# Changing a nanobody against a DUF1353 domain-containing protein

The target, a DUF1353 domain-containing protein from Desulfovibrionaceae: MNLIAPESYLVASQAERAAVVNGCGPGGWRVDLIPDHLCGLDISEACNIHDWQYHEGKDRQAADVTLYLNLCIVVLCHGGPLEPLRLGAALVMYRAVRECGARFFGAQR

The starting nanobody: QVQLQESGGGLVQAGGSLRLSCAASGTIFNIFLMGWYRQAPGKEREFVAAIFYNGVTVYADSVKGRFTISRDNAKNTVYLQMNSLKPEDTAVYYCAVYILDRETGPGEFYWGQGTQVTVSS

In silico complex, binder last:
Amino acid sequence: MNLIAPESYLVASQAERAAVVNGCGPGGWRVDLIPDHLCGLDISEACNIHDWQYHEGKDRQAADVTLYLNLCIVVLCHGGPLEPLRLGAALVMYRAVRECGARFFGAQR
Amino acid sequence: QVQLQESGGGLVQAGGSLRLSCAASGTIFNIFLMGWYRQAPGKEREFVAAIFYNGVTVYADSVKGRFTISRDNAKNTVYLQMNSLKPEDTAVYYCAVYILDRETGPGEFYWGQGTQVTVSS
Repeated sequence: MNLIAPESYLVASQAERAAVVNGCGPGGWRVDLIPDHLCGLDISEACNIHDWQYHEGKDRQAADVTLYLNLCIVVLCHGGPLEPLRLGAALVMYRAVRECGARFFGAQR
Repeated sequence: QVQLQESGGGLVQAGGSLRLSCAASGTIFNIFLMGWYRQAPGKEREFVAAIFYNGVTVYADSVKGRFTISRDNAKNTVYLQMNSLKPEDTAVYYCAVYILDRETGPGEFYWGQGTQVTVSS
């Protein structure tokens, strides 16, 4: 499954990505509002792309929309009976970063 | 209220092709995604393909390379071109749309009535 990412992320080495990303684990500012990995589903790559875009500081709205689309892609491709719940959680996470993300945007965070 | 009208199902021999269509009508605001699910007898409904408002597509692994989803935003219509059909593609195919009504409200799914696709060997 291929997620949406800017070219700068796609050409970066794994080491360059690792230096920037914070992940979506417990205690991350994005995932404190969403229980456990989007109801047990691993969303780490979507979060890594979002962290990268926030670090670059180019277009916060585009970064947040990219996160939402990537979360939906992960949920749809996984399927299962929790799909409606996970789509709802993805929307909540998107709205949270829209409302609260500005202070984390740019090189400082 | 949103209403979905599916068409294009039927009986086809293995290796054949079908094209499904689904037109959305009614009070339509922000259709975030349109897609197709299917349900074979005795099985749970499964995701087939979706297309987002901006043209990004996603496919289940079982149909990737054989099925192509597209949409006509002017007509609020989604299409599923199904090529190289196999007997395991036999199912009722359901159109779905996911609408974001407003910034603070939940997203809402709407479902079609389904169209039967039967692939014979």

Residues are numbered sequentially along each chain, not by an antibody scheme. All structures are predicted, and every binding outcome is computed from them rather than measured.

The site is a largely helical, hydrophobic surface. The binder's F32, in CDR1, rests on target Y68 and L69. In CDR2, F52 covers target L69, C72 and I73, while V56 meets target I4. From the framework, F47 lies against target L76 and Y37 hydrogen-bonds to target E83. In CDR3, F109 sits on target L87, and G105 makes a backbone hydrogen bond with target R95.

Each mutant is built on the best design so far, the baseline, and compared with it.

## V56D and L100I

With V56D and L100I, the binder is predicted to grip the target worse. V56 loses its hydrophobic character beside target I4, and L100, which grazes target Y68 and L91 from CDR3, becomes branched nearer the backbone. No reliable pose emerges. A charge against isoleucine may be the problem, but the changes cannot be separated. The baseline stays.

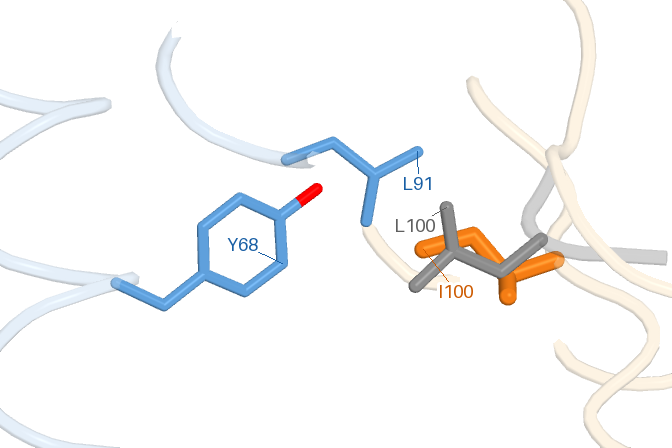
L100I, overlaid on the earlier pose near target Y68 and L91, with the old side chain gray, the new one orange and target residues blue. The close-ups each come from a single predicted structure, whose polar contacts are dashed; the text goes by what most predictions agree on, which may be fewer bonds.

## F32L and F52L

The mutant carrying F32L and F52L shows essentially no change in predicted affinity. The pose shifts: L32 meets target L76 instead of Y68 and L69, and L52 keeps only C72. Binder L33 and Y53 pick up target L69 and L76, respectively, and binder E44 forms a salt bridge with target K58. These gains may offset the lost aromatic packing. Neither change is kept.

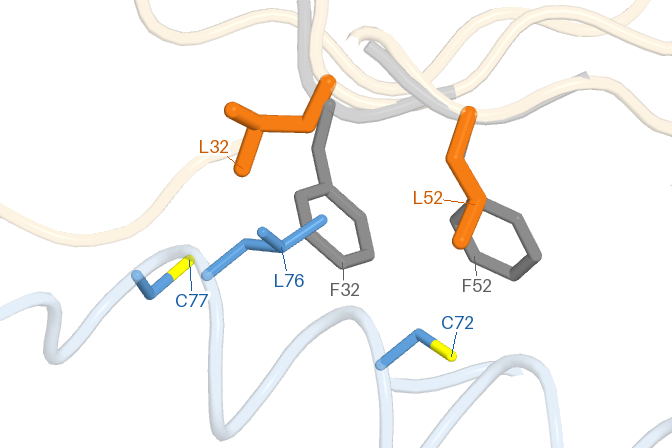
F32L and F52L near target C72, L76 and C77, with the old binder overlaid on the new pose.

## V56T and R102P

Engineered into the baseline, V56T and R102P tighten predicted binding. T56, similar in shape to valine, still meets target I4. R102 has no steady partner, but in the shifted pose P102 makes a backbone hydrogen bond with target R95, as do binder D101 and T104. L100 also settles against target Y68. Proline may steady CDR3, and losing a positive charge near R95 may help, though T56 could contribute too. Both changes enter the baseline.

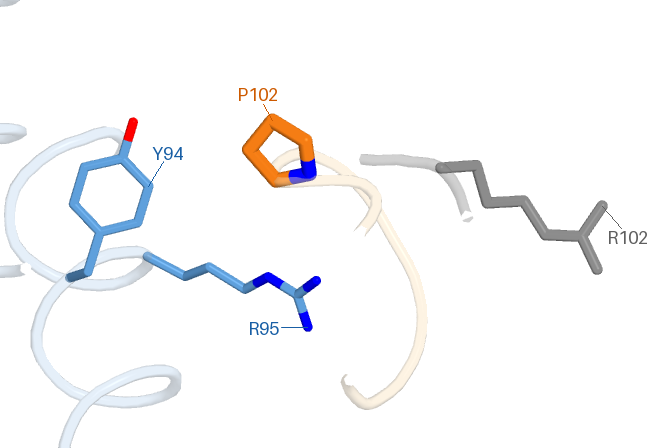
R102P near target Y94 and R95, with the old binder overlaid on the new pose.

## T104D and G105I

Modeling suggests that, with T104D and G105I, the binder loses much of its affinity. Both original residues hydrogen-bond to target R95 through the backbone, and the mutant has no trustworthy pose. Glycine allows backbone angles that isoleucine resists, so the loop may be distorted. The baseline stands.

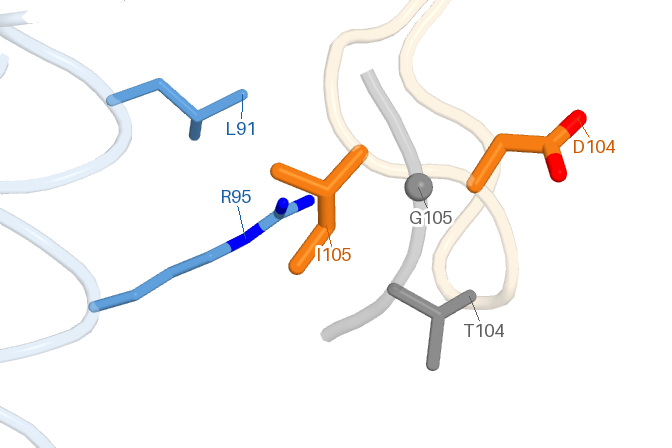
T104D and G105I, overlaid on the earlier pose near target L91 and R95.

## N54K and Y59F

With N54K and Y59F in CDR2, the modeled grip is far worse. Originally, N54 brushes target L69 and Y59 brushes C77. The mutant docks differently, with K54 forming a salt bridge to target E83 and F59 skimming Q61 and V65. A new salt bridge need not improve the interface as a whole. Both changes are dropped.

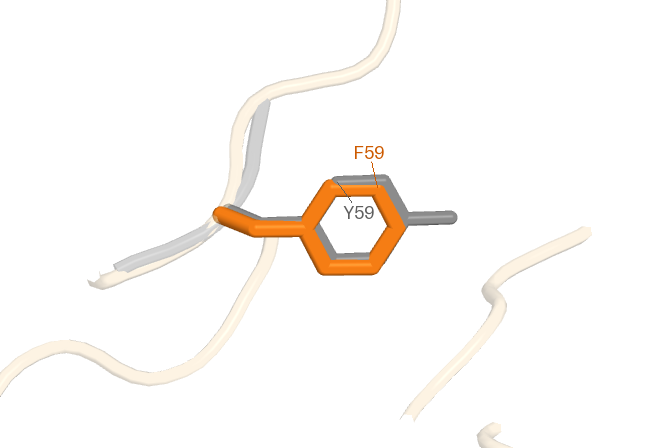
Y59F, with the old binder overlaid on the new pose and no target residue close enough to draw.

## F52M and G105D

The binder carrying F52M and G105D shows a large loss of predicted affinity. A flexible chain replaces the ring on target L69, C72 and I73, while aspartate replaces the glycine bonded to target R95. The model finds no convincing pose, and either change could be responsible. Neither is kept.

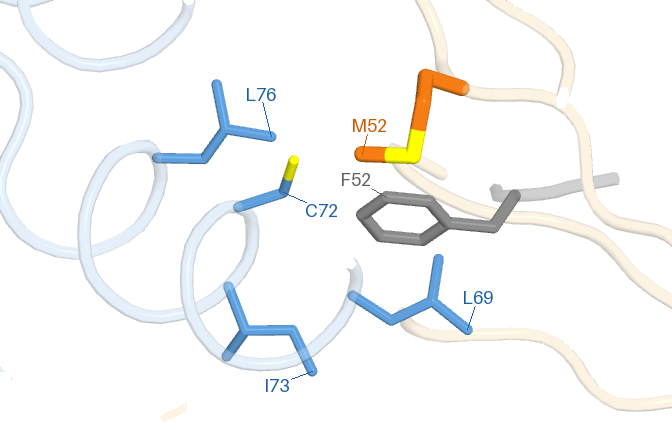
F52M with target L69, C72, I73 and L76.

## F52L and L100F

Introduced together, F52L and L100F loosen predicted binding. The binder takes a different pose, in which L52 again holds only target C72, without L69 and I73. F100 lands on target C77, away from L100's partners Y68 and L91. Because the whole binder moves, this says little about how phenylalanine would fit the original spot. The baseline remains.

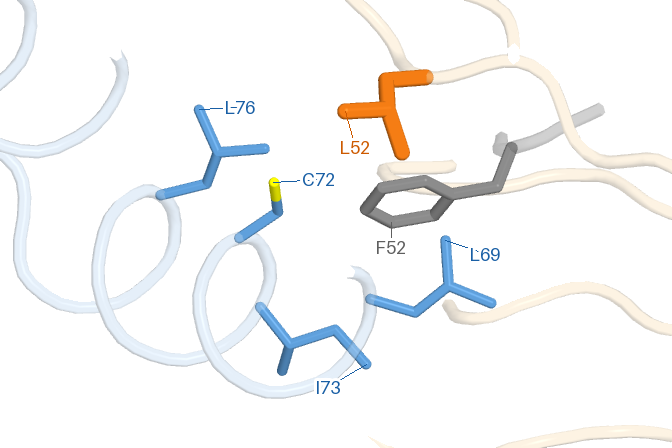
F52L with target L69, C72, I73 and L76.

## L100E and G105Q

Modeling suggests that L100E and G105Q cost the binder much of its affinity. No dependable pose is found. Glutamate is a poor chemical match for target Y68 and L91, where leucine packs, and glutamine may strain the backbone that meets target R95. Both are discarded.

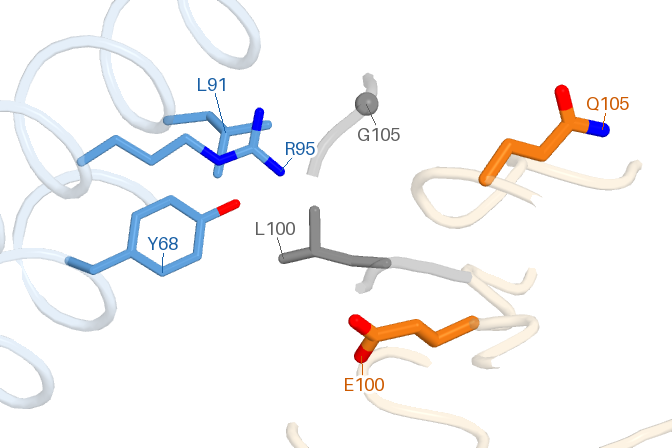
L100E and G105Q, overlaid on the earlier pose near target Y68, L91 and R95.

## I99R and E103D

With I99R and E103D in CDR3, the binder is predicted to grip the target better. Neither isoleucine nor arginine at 99 has a steady target contact, and both acids at 103 only graze target R95. The contacts therefore do not explain the gain, although an effect on loop shape is possible. This mutant becomes the baseline.

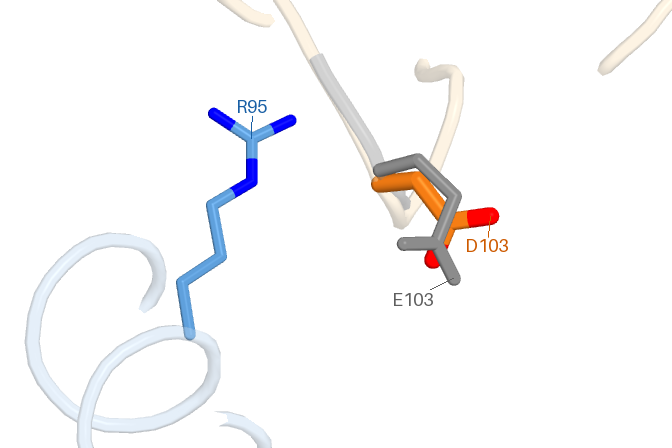
E103D beside target R95.

## D103W and G105Y

The mutant bearing D103W and G105Y shows a steep drop in computed affinity. W103 loses the aspartate's light touch on target R95. Y105 lies on target G88, A89 and V92 in place of glycine's hydrogen bond to R95, and binder Y98 gains target L87. The added packing apparently cannot replace the original loop arrangement. The baseline holds.

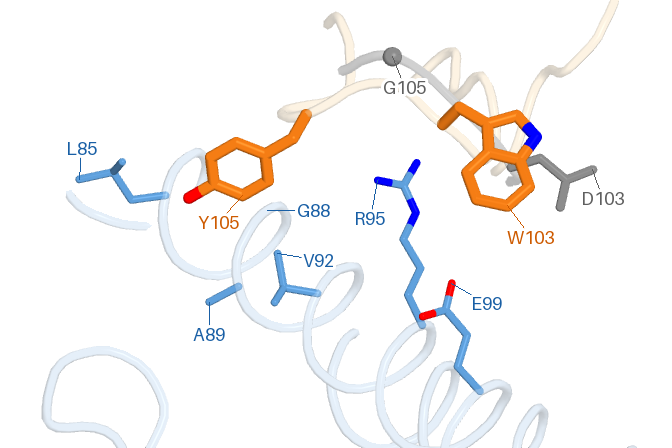
D103W and G105Y near target G88, A89, V92 and R95, with the old binder overlaid on the new pose.

## G105D and G107L

Built into the baseline, G105D and G107L greatly loosen predicted binding. D105 keeps the backbone hydrogen bond to target R95, but L107 loses glycine's slight contact with target L91. As the pose shifts, binder T56, T104 and F109 part from target I4, R95 and L87, respectively. Preserving the bond at 105 thus seems insufficient. Neither change is retained.

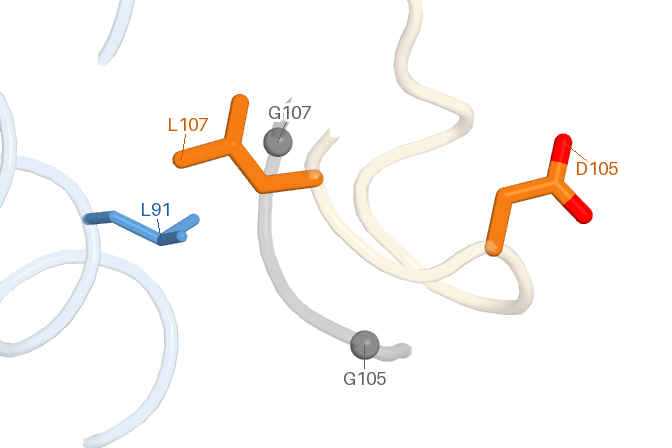
G105D and G107L near target L91, with the old binder overlaid on the new pose.

## F52V and T104Y

Modeling suggests that, with F52V and T104Y, the binder loses affinity sharply, and its placement becomes uncertain. Valine is probably too short to span target L69, C72 and I73, while tyrosine adds bulk where T104's backbone meets target R95. The baseline stays.

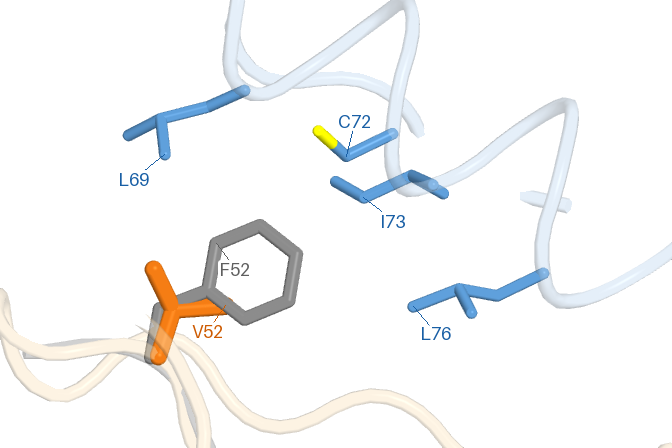
F52V, overlaid on the earlier pose near target L69, C72, I73 and L76.

## Y98F and D103E

With Y98F and D103E, the predicted grip is far worse. Y98 and D103 only lightly touch target Y68 and R95, respectively, yet the mutant has no reliable pose. Such faint contacts do not explain the drop. Tyrosine's hydroxyl may matter, or the shorter acid, which arrived with the earlier predicted gain. Both changes are dropped.

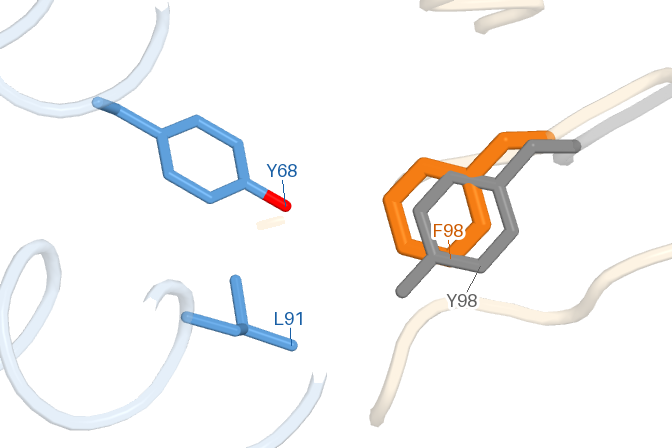
Y98F near target Y68 and L91.

## V58I and L100R

The binder carrying V58I and L100R shows a large loss of modeled affinity, with no credible pose. Isoleucine enlarges the CDR2 residue resting on target I73. Arginine is the more suspect change, since it puts charge against target Y68 and L91, near the positive R95, but it is not tested alone. The baseline stands.

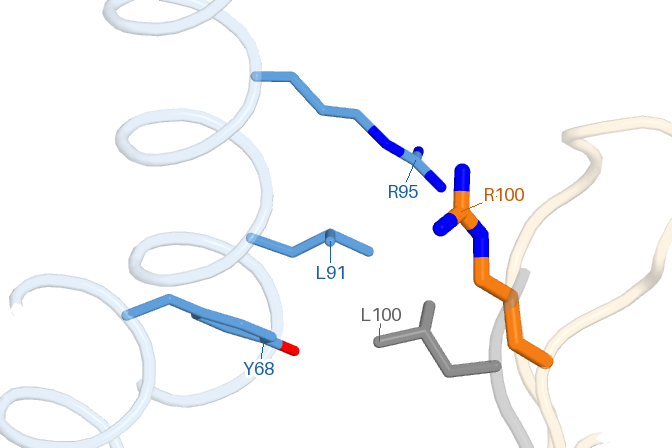
L100R, overlaid on the earlier pose near target Y68, L91 and R95.

## L100F and P106T

Engineered into the baseline, L100F and P106T tighten predicted binding. F100 keeps target Y68 and L91 and extends to Y94, plausibly because a broad ring suits this aromatic patch. T106 brushes target R95, whereas proline has no steady contact. Binder T56 trades target I4 for I73, and V58 adds target L76 and C77, while binder D101 and P102 lose their bonds to R95. Unlike the earlier L100F mutant, this one retains F52, though T106 may also matter. Both changes join the baseline.

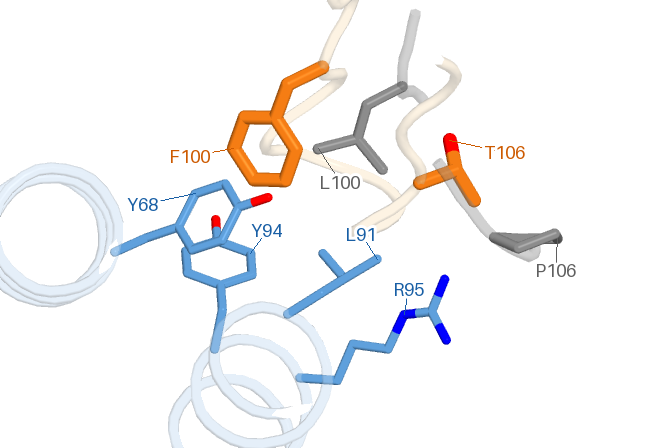
L100F and P106T with target Y68, L91, Y94 and R95.

## V58Y and P102K

Modeling suggests that V58Y and P102K strip away much of the affinity, leaving no dependable pose. Tyrosine may be too large where V58 nestles against target I73, L76 and C77. Lysine removes the proline, whose backbone now bonds to target Y94, and restores positive charge near target R95. Neither is kept.

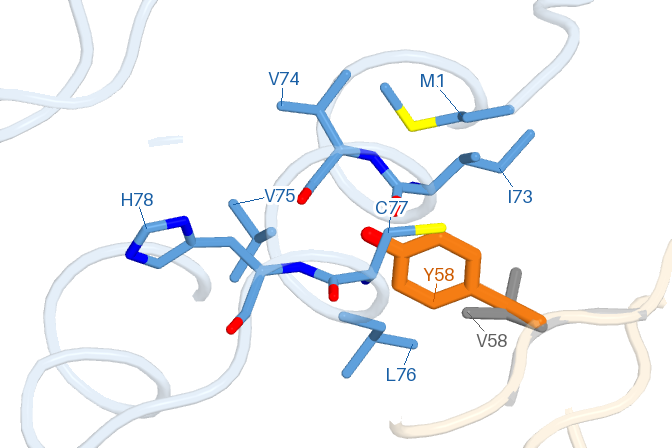
V58Y, overlaid on the earlier pose near target I73, L76, C77 and their neighbors.

## F52G and G105Y

With F52G and G105Y, the binder is expected to grip far worse. Glycine removes the side chain now covering target L69, C72, I73 and L76, and tyrosine may crowd the loop at target R95. With both regions altered, the model cannot place the binder with confidence. The baseline remains.

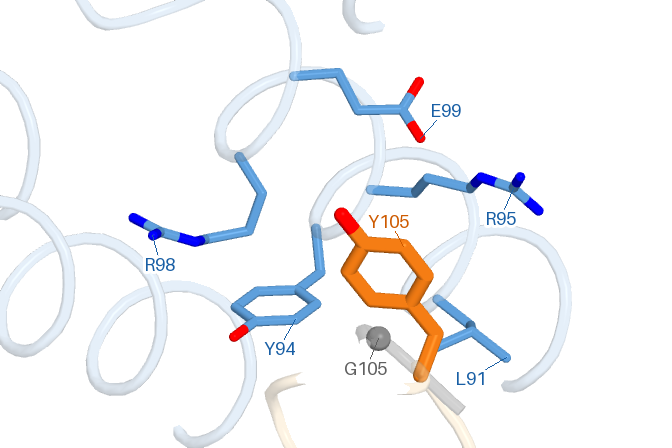
G105Y near target L91, Y94, R95, R98 and E99.

## F32L and G105L

The mutant carrying F32L and G105L shows a large loss of predicted affinity. L32 keeps target Y68 but loses L69, and L105 packs against target R95 instead of hydrogen-bonding to it. Binder F52 and V58 lose target L76, while T56 returns from target I73 to I4. Since F32L was tolerated earlier, G105L is the likelier cause, though that earlier mutant had another background and pose. Both are discarded.

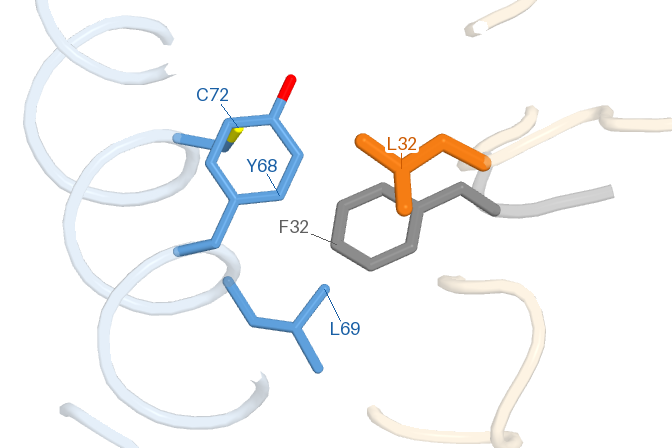
F32L with target Y68, L69 and C72.

## The resulting design

The best design overall carries V56T, I99R, L100F, R102P, E103D and P106T: QVQLQESGGGLVQAGGSLRLSCAASGTIFNIFLMGWYRQAPGKEREFVAAIFYNGTTVYADSVKGRFTISRDNAKNTVYLQMNSLKPEDTAVYYCAVYRFDPDTGTGEFYWGQGTQVTVSS

It is predicted to bind far better than the start, and its modeled interface is moderately confident.

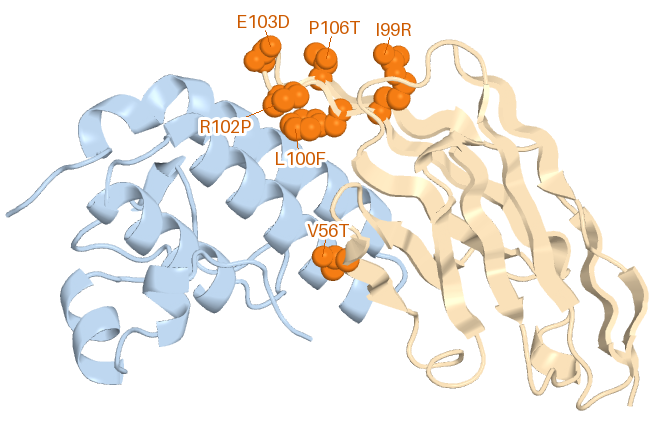
The final complex, with the target pale blue, the binder pale orange and side chains that differ from the start as orange spheres.

## What this target wants

The predictions favor broad hydrophobic coverage of the helices. Binder F32 covers target Y68 and L69, and F52 spans L69, C72, I73 and L76, supported by binder Y53 and F47. The compact T56 and V58 both meet target I73, with V58 also reaching L76 and C77. In CDR3, aromatic F100 covers target Y68, L91 and Y94, while F109 rests on L87.

The favored polar contacts are hydrogen bonds from binder Y37 to target E83, Y98 to target Y68, and D103 to target Q61. CDR3 also binds through its backbone, with P102 meeting target Y94 and G105 meeting target R95.

The models argue most consistently against replacing G105, since every mutant that does so fares far worse. They also discourage shrinking F52, putting charge at 100, and adding bulk at 58 or 104. Because all changes come in pairs, these preferences are inferences from combinations, and none isolates a single residue's effect.